Redesigning a minibinder against an RloB-like protein

The binder covers a surface of an RloB-like protein from Bacillota made up of an exposed strand, neighboring loops, and helices bearing aromatic and aliphatic side chains. A minibinder of 63 residues, it pairs its first strand with the target's strand and lays its helices on the surrounding surface. All structures and effects on binding described here are computed, and none has been measured.

Target sequence: MKDVARSNNVYKHVWLVFDKDDFPAENFDHTVELCEAESTEETRYHPIWSNQCIELWFLLHFMFLQSDLHRDEYWPKLSECLKARNLGIYYKNRTDMFDILRPYMDDAIRNAKMLVEINTGRTPSKSAPGTMVHYLIRTLKPYL

Starting binder sequence: MSYEERYEKENADSIKEKEIHFKISPFGVSIVQLSDLISALKDNNLSVEVDEDGIVYLKPKKR

Predicted starting complex, target first:
């Protein structure tokens, strides 16, 4: 957090990508609040969180998920979807996930937006499942 | 105004397409998980640099 803030005077948009994981709810919510509080006309901080983890974003490419799953349940579901398409299994740090998921990007964006609407009025820590990654992807889309 | 509302308002007309001096700062998420996204951006109109801390810097490509 501090290191990012220290180095971004030249960059108008700073995208912080992070998971809820084991973060205490208060700390997670505070991080998101700080992004708004630290934003100025010169630098906007974008809190691109995933609750509970970025694997939710991956899974939304294949299915809409409304249940608050434990993070250990995402990996088997994701592997199941990949196997069904002859794409192997999911493992942490698989380097070709964006490329494999690219044909389903619009589905993922739509599904993530639906979760935002469902979670309206909830704090980020209570917004599970939920992911903000589609905002980063939508912003980058013209360059992909 | 919430982040969600601000984003939708500001990006409804692709207003942010012109401002690609971005930083992407992963924490709690591995930079390796973003590696082929970074490669795709490098193949299209963006200058992409990654520092020792895994922070990704995006700028318009120059001629």
């Amino acid at each position: 957090m501090k290191d990012v803030a220290r180095s971004n005077n030249v960059y108008k948009h700073v995208w912080l990508v992070f998971d809820k994981d084991d973060f205490p709810a208060e700390n997670f919510d505070h991080t998101v609040e700080l992004c708004e509080a630290e934003s100025t006309e010169e630098t906007r901080y974008h809190p691109i969180w995933s609750n509970q983890c970025i694997e939710l974003w991956f899974l939304l490419h294949f299915m809409f998920l409304q249940s608050d799953l434990h993070r250990d349940e995402y990996w088997p579901k994701l592997s199941e979807c990949l196997k069904a398409r002859n794409l192997g299994i999911y493992y942490k740090n698989r380097t070709d996930m964006f490329d494999i998921l690219r044909p389903y990007m619009d589905d993922a964006i739509r599904n993530a937006k639906m979760l935002v609407e469902i979670n309206t009025g909830r704090t980020p820590s209570k917004s599970a499942p939920g992911t903000m990654v589609h905002y980063l992807i939508r912003t980058l889309k013209p360059y992909l | 105004m919430s982040y969600e509302e601000r984003y939708e308002k500001e990006n409804a007309d692709s207003i942010k397409e012109k401002e690609i001096h971005f930083k992407i700062s992963p924490f709690g998420v591995s930079i390796v998980q973003l590696s082929d996204l970074i490669s795709a951006l490098k193949d299209n109109n963006l200058s992409v640099e990654v520092d020792e801390d895994g922070i990704v810097y995006l700028k318009p490509k120059k001629r």

The first variant changes the binder's alanine 12 to asparagine and glutamine 33 to tyrosine, and it is predicted to bind more tightly than the start. Position 12, in the first helix, makes no lasting contact in either form. In the second helix, Gln33 rests against target Lys92, whereas Tyr33 lies among target Trp57, Phe58 and Phe98 and hydrogen bonds to Trp57. Adding a ring to this aromatic cluster is the likelier cause, though neither change is tested alone. Both enter the running best.

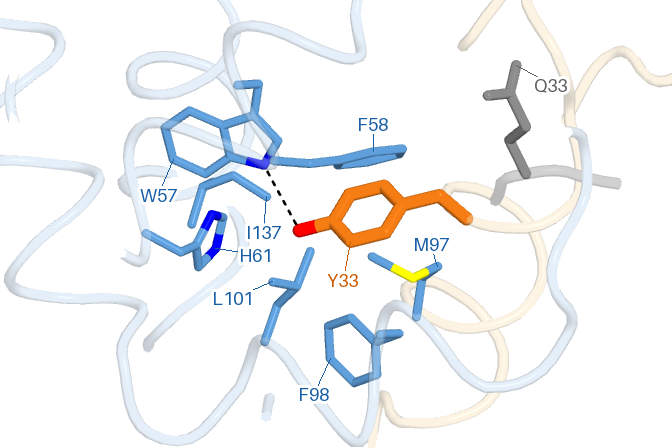
Glutamine 33 to tyrosine, with the old side chain gray, the new one orange, and target residues including Trp57, Phe58 and Phe98 blue. Each close-up shows one of several predicted models, with close polar atoms joined by dashes; the text goes by what most predictions agree on, which may be fewer bonds.

Changing leucine 41 to asparagine, in the loop after the binder's second helix, lowers predicted affinity. Leucine sits against target Tyr143 and Leu144, while asparagine only grazes Tyr143. A polar amide seems a poor cover for this hydrophobic spot, and leucine stays.

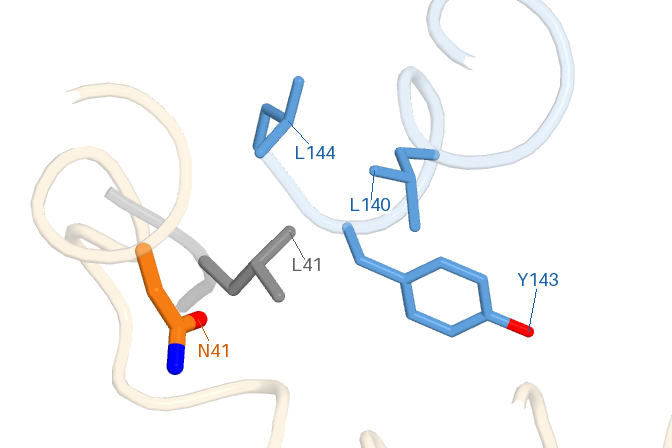
Leucine 41 to asparagine, beside target Leu140, Tyr143 and Leu144.

Serine 25 to isoleucine, in the binder's first strand, is computed to be favorable. The backbone hydrogen bonds to target Trp15 and Val17 persist, and the new side chain reaches target Val14. That contact may help, as may the preference of beta-branched residues for strands. The change is carried forward.

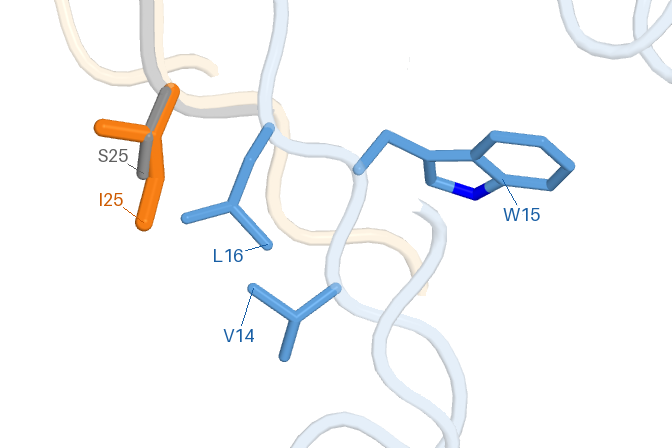
Serine 25 to isoleucine, alongside target Val14, Trp15 and Leu16.

In the same strand, phenylalanine 22 to methionine leaves predicted binding about level. The ring touches target His13, Trp15, Thr139 and Leu140, of which methionine keeps His13 and Trp15. The reach to the target's helix therefore appears dispensable, and the running best is unchanged.

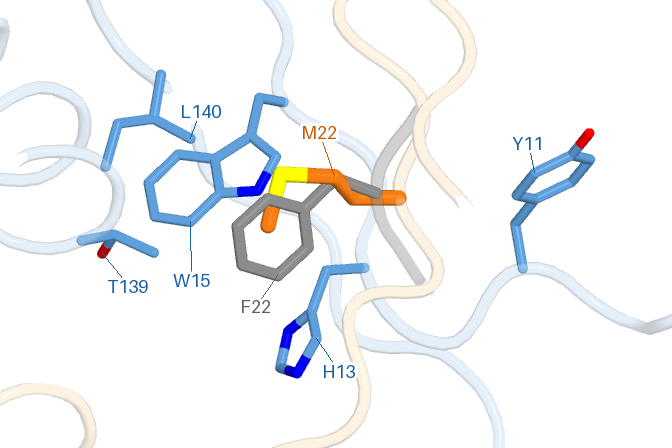
Phenylalanine 22 to methionine, near target His13, Trp15, Thr139 and Leu140.

A variant combining phenylalanine 22 to leucine with leucine 37 to tryptophan comes out far behind in the prediction and is dropped. Binder Leu22 keeps the same contacts that methionine does. In the second helix, Trp37 retains leucine's contacts with target Phe98, Ile137, Leu140 and Leu144 and adds Met105, so lost contacts offer little explanation. The bulky ring may crowd this patch, but the two changes cannot be separated.

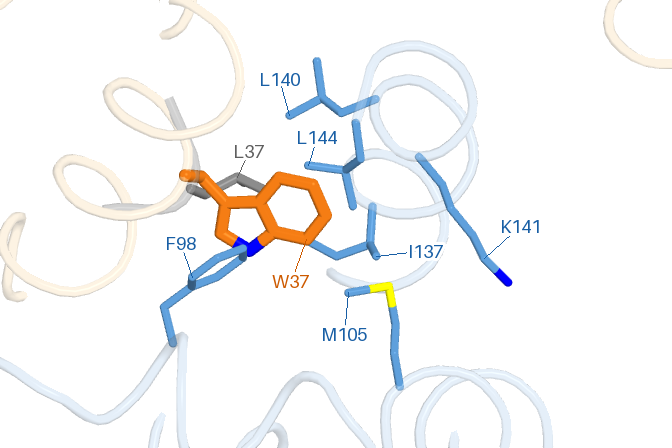
Leucine 37 to tryptophan, among target Phe98, Met105, Ile137, Leu140 and Leu144.

With proline 26 to leucine and leucine 41 to alanine, predicted affinity falls sharply. At the end of the binder's first strand, Leu26 makes fuller contact with target Val17 than proline does, but Ala41 scarcely reaches target Tyr143 and Leu144. As with asparagine, the loss of hydrophobic cover at position 41 is a plausible cause, although removing the proline may also matter. Neither change is kept.

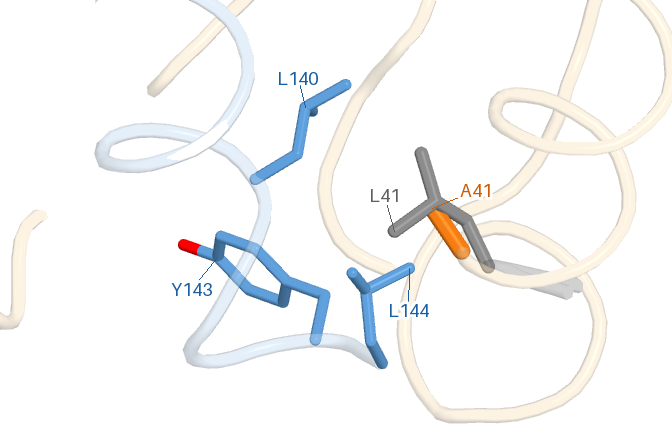
Leucine 41 to alanine, with target Leu140, Tyr143 and Leu144.

Tyrosine 3 to alanine, in the binder's first helix, is predicted to impair binding severely. Tyrosine hydrogen bonds to target His46 and nestles against it and target Pro47, Met132 and Tyr135. Alanine merely brushes Tyr135. Binder Arg6 also loses contact with target Arg44, and binder Tyr7 loses its bond to the backbone of target Tyr135, suggesting that the ring seats this stretch of helix. Tyr3 remains.

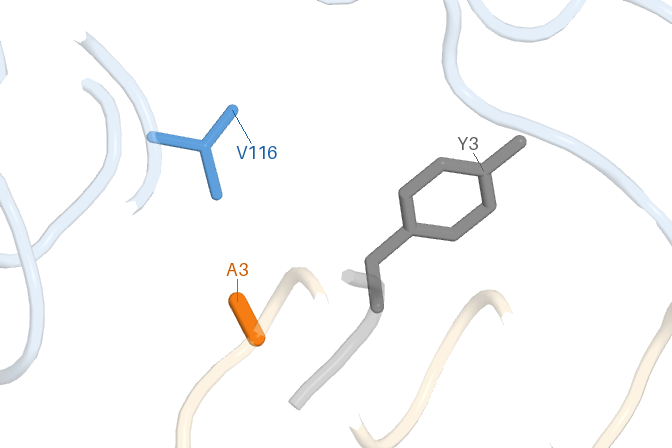
Tyrosine 3 to alanine, with the old binder laid onto the new pose and target Val116 drawn.

Further along that helix, glutamate 10 to aspartate makes little difference to the prediction. Both acids touch target Arg44 and form a salt bridge with it, so the shorter one apparently reaches well enough. The running best keeps glutamate.

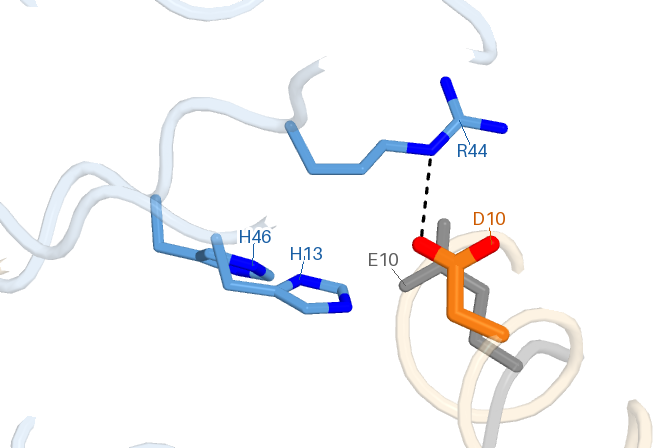
Glutamate 10 to aspartate, near target His13, Arg44 and His46.

The variant changing isoleucine 24 to valine is predicted to bind more weakly. From the binder's first strand, isoleucine touches target Trp15 and Leu136, while valine, a carbon shorter, meets only Trp15. Both suit a strand, so the lost reach probably explains the result, and isoleucine is retained.

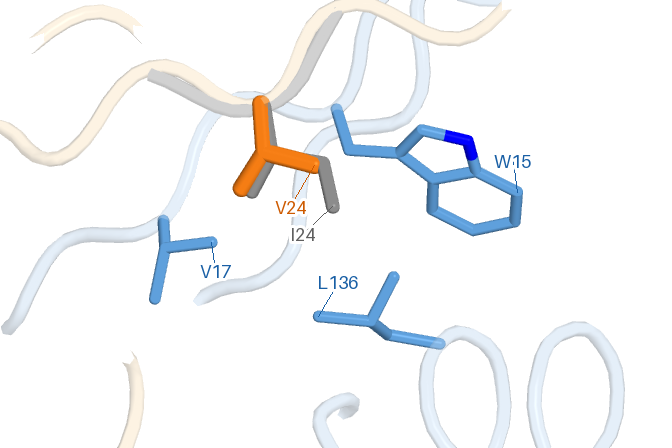
Isoleucine 24 to valine, beside target Trp15, Val17 and Leu136.

Together, arginine 6 to phenylalanine and phenylalanine 22 to leucine are computed to be strongly unfavorable, and both are discarded. Binder Arg6 forms a salt bridge with target Glu36 while lying close to the like-charged target Arg44. Phenylalanine gives up the bridge and leans on target Arg44 and His46. Binder Leu22 again loses target Thr139 and Leu140, and binder Tyr7 loses its hydrogen bonds to the target backbone. A disturbed first helix may be responsible, but Leu22 is present in this and another large decline and could share the blame.

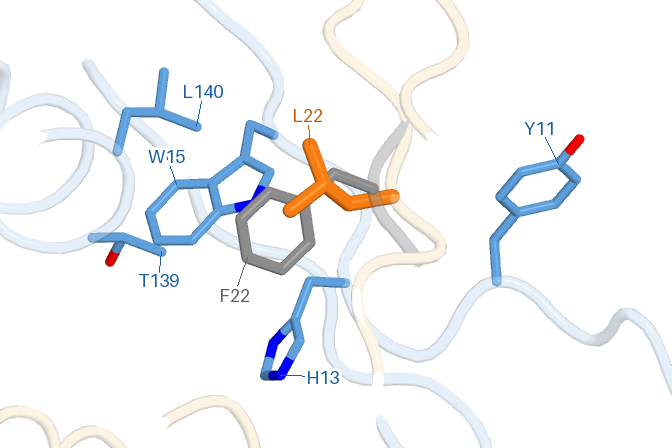
Phenylalanine 22 to leucine, with target His13, Trp15, Thr139 and Leu140.

Valine 29 to glutamate, in the loop before the binder's second helix, is predicted to improve binding. Valine touches target Val17 and Asp19, whereas glutamate lies along target Lys92 and forms a salt bridge with it. Nearby, binder Ser30 trades a hydrogen bond to target Asn93 for one to the backbone of target Val17, and binder Tyr33 gains contact with target Ile54. These gains seem to outweigh having the acidic target Asp19 and Glu55 close by. Glu29 joins the running best.

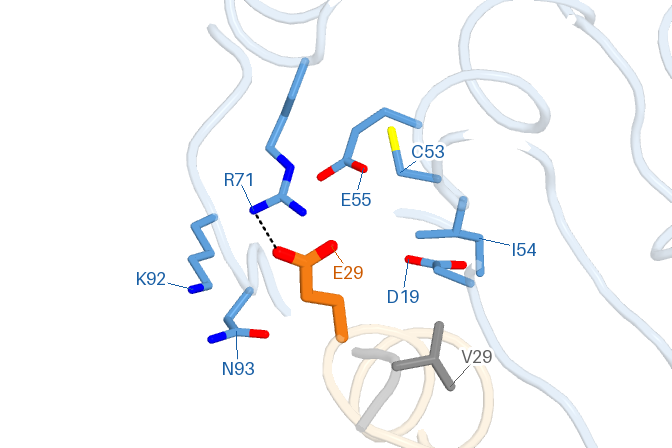
Valine 29 to glutamate, among target Asp19, Ile54, Glu55, Lys92 and Asn93.

Pairing asparagine 11 to isoleucine with aspartate 36 to glutamine puts the next variant behind in the prediction. In the first helix, Asn11 only skims target Arg138, while Ile11 meets target His13, Trp15 and Thr139. In the second, Asp36 hydrogen bonds to the backbone of target Met97, Phe98 and Asp99, while Gln36 loses those bonds and just touches target Thr95 and Phe98. That loss may outweigh the new hydrophobic contacts, and the pair is set aside.

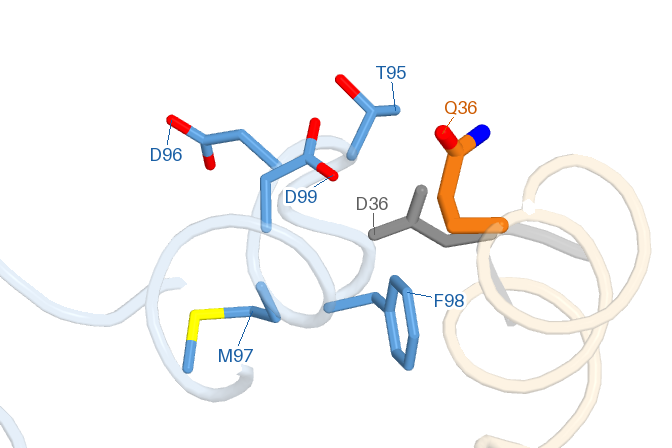
Aspartate 36 to glutamine, beside the target segment from Thr95 to Asp99.

Isoleucine 15 to glutamate is computed to be roughly neutral. Neither side chain at this binder loop position engages the target consistently, which probably explains why so different a residue is tolerated. The change is not adopted.

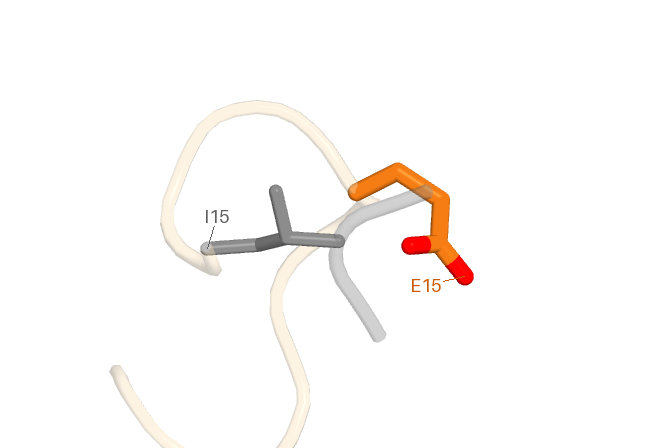
Isoleucine 15 to glutamate, with no target residue close enough to be drawn.

After changing phenylalanine 22 to glutamate and serine 35 to alanine, predicted affinity is about the same, and the running best stands. Binder Glu22 loses target Thr139 and Leu140 but still touches His13 and now hydrogen bonds to Trp15, which may compensate. Position 35, in the second helix, has no lasting contact before or after.

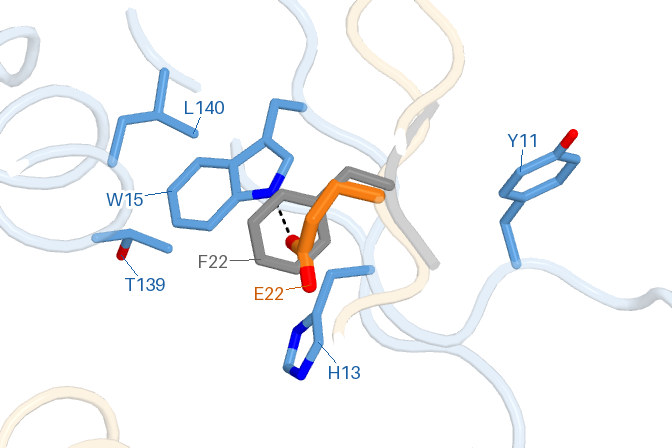
Phenylalanine 22 to glutamate, near target His13, Trp15, Thr139 and Leu140.

On its own, aspartate 36 to glutamine is predicted to weaken binding. Glutamine keeps contact with target Phe98 but loses Thr95, Asp96 and the backbone hydrogen bonds. Aspartate's short, charged side chain probably caps the exposed backbone amides where this target helix begins, a job the longer, neutral glutamine does less well. This change could thus account for the earlier paired result, and Asp36 stays.

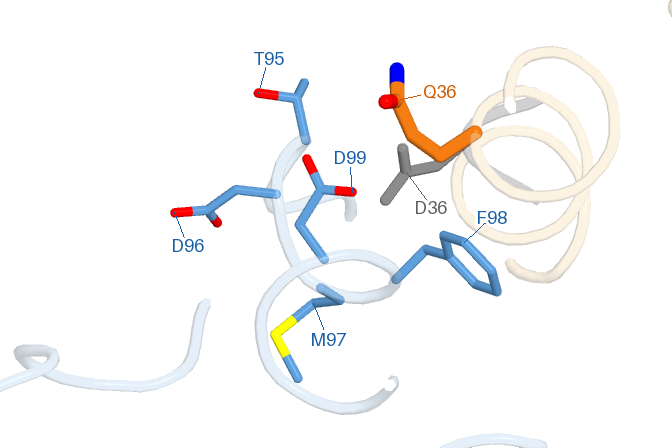
Aspartate 36 to glutamine, with target Thr95, Asp96, Met97, Phe98 and Asp99.

Changing tyrosine 7 to methionine and leucine 37 to histidine gives a variant predicted to bind much more weakly. Binder Met7 still touches target Tyr135 but loses Arg138 and tyrosine's hydrogen bonds to Tyr135 and Thr139, and binder Tyr3 comes away from target His46 and Pro47. The more polar binder His37 touches target Phe98 and Leu144 but lets go of Ile137 and Leu140. Either change could be costly, and neither is carried forward.

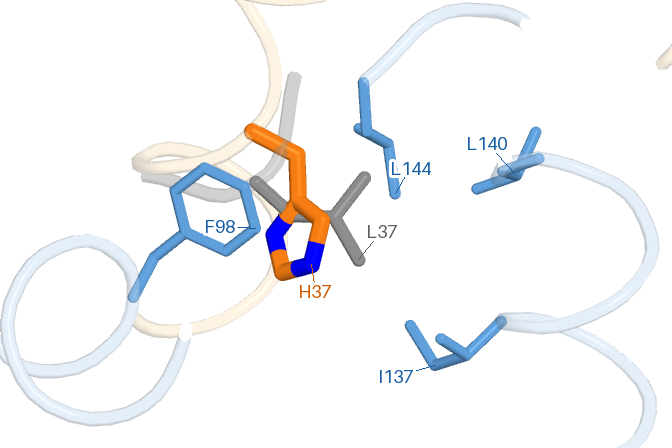
Leucine 37 to histidine, among target Phe98, Ile137, Leu140 and Leu144.

The best design overall carries alanine 12 to asparagine, serine 25 to isoleucine, valine 29 to glutamate and glutamine 33 to tyrosine. It comes out far ahead of the start in the prediction, and its interface is modelled with confidence.

Final binder sequence: MSYEERYEKENNDSIKEKEIHFKIIPFGESIVYLSDLISALKDNNLSVEVDEDGIVYLKPKKR

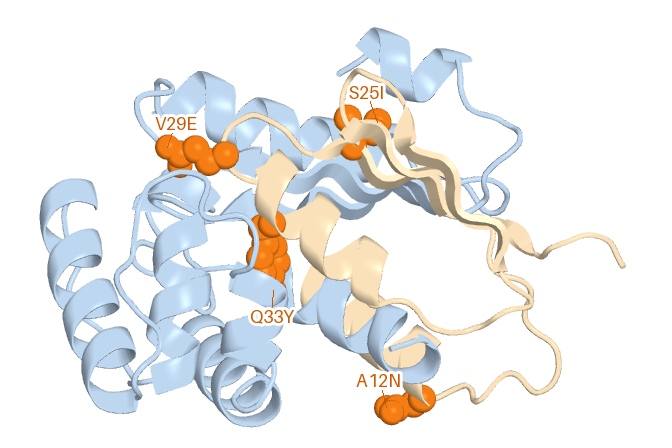
The final complex, with the target pale blue, the binder pale orange, and side chains that differ from the start as orange spheres.

The predictions favor a binder that pairs its backbone with the target from Lys12 to Val17, with isoleucine at binder positions 24 and 25. In the binder's first helix, Tyr3 is the clearest anchor, while the hydrogen bonds of Tyr7 and the salt bridge of Arg6 look worth keeping on the evidence of paired changes. In and around the second helix, the predictions favor glutamate at 29 beside target Lys92, aspartate at 36 against the target backbone, and leucine at 41 over target Tyr143 and Leu144. Tyrosine at 33 in the aromatic cluster and leucine at 37 also appear preferred, though neither is tested alone.

Binder positions 10, 15, 22 and 35 show some latitude, with leucine at 22 still in doubt. The predictions argue against trimming the side chains at 3 and 24, lengthening and neutralizing the acid at 36, or making 41 polar. Less certainly, they also argue against a small residue at 41 and a bulky or polar one at 37.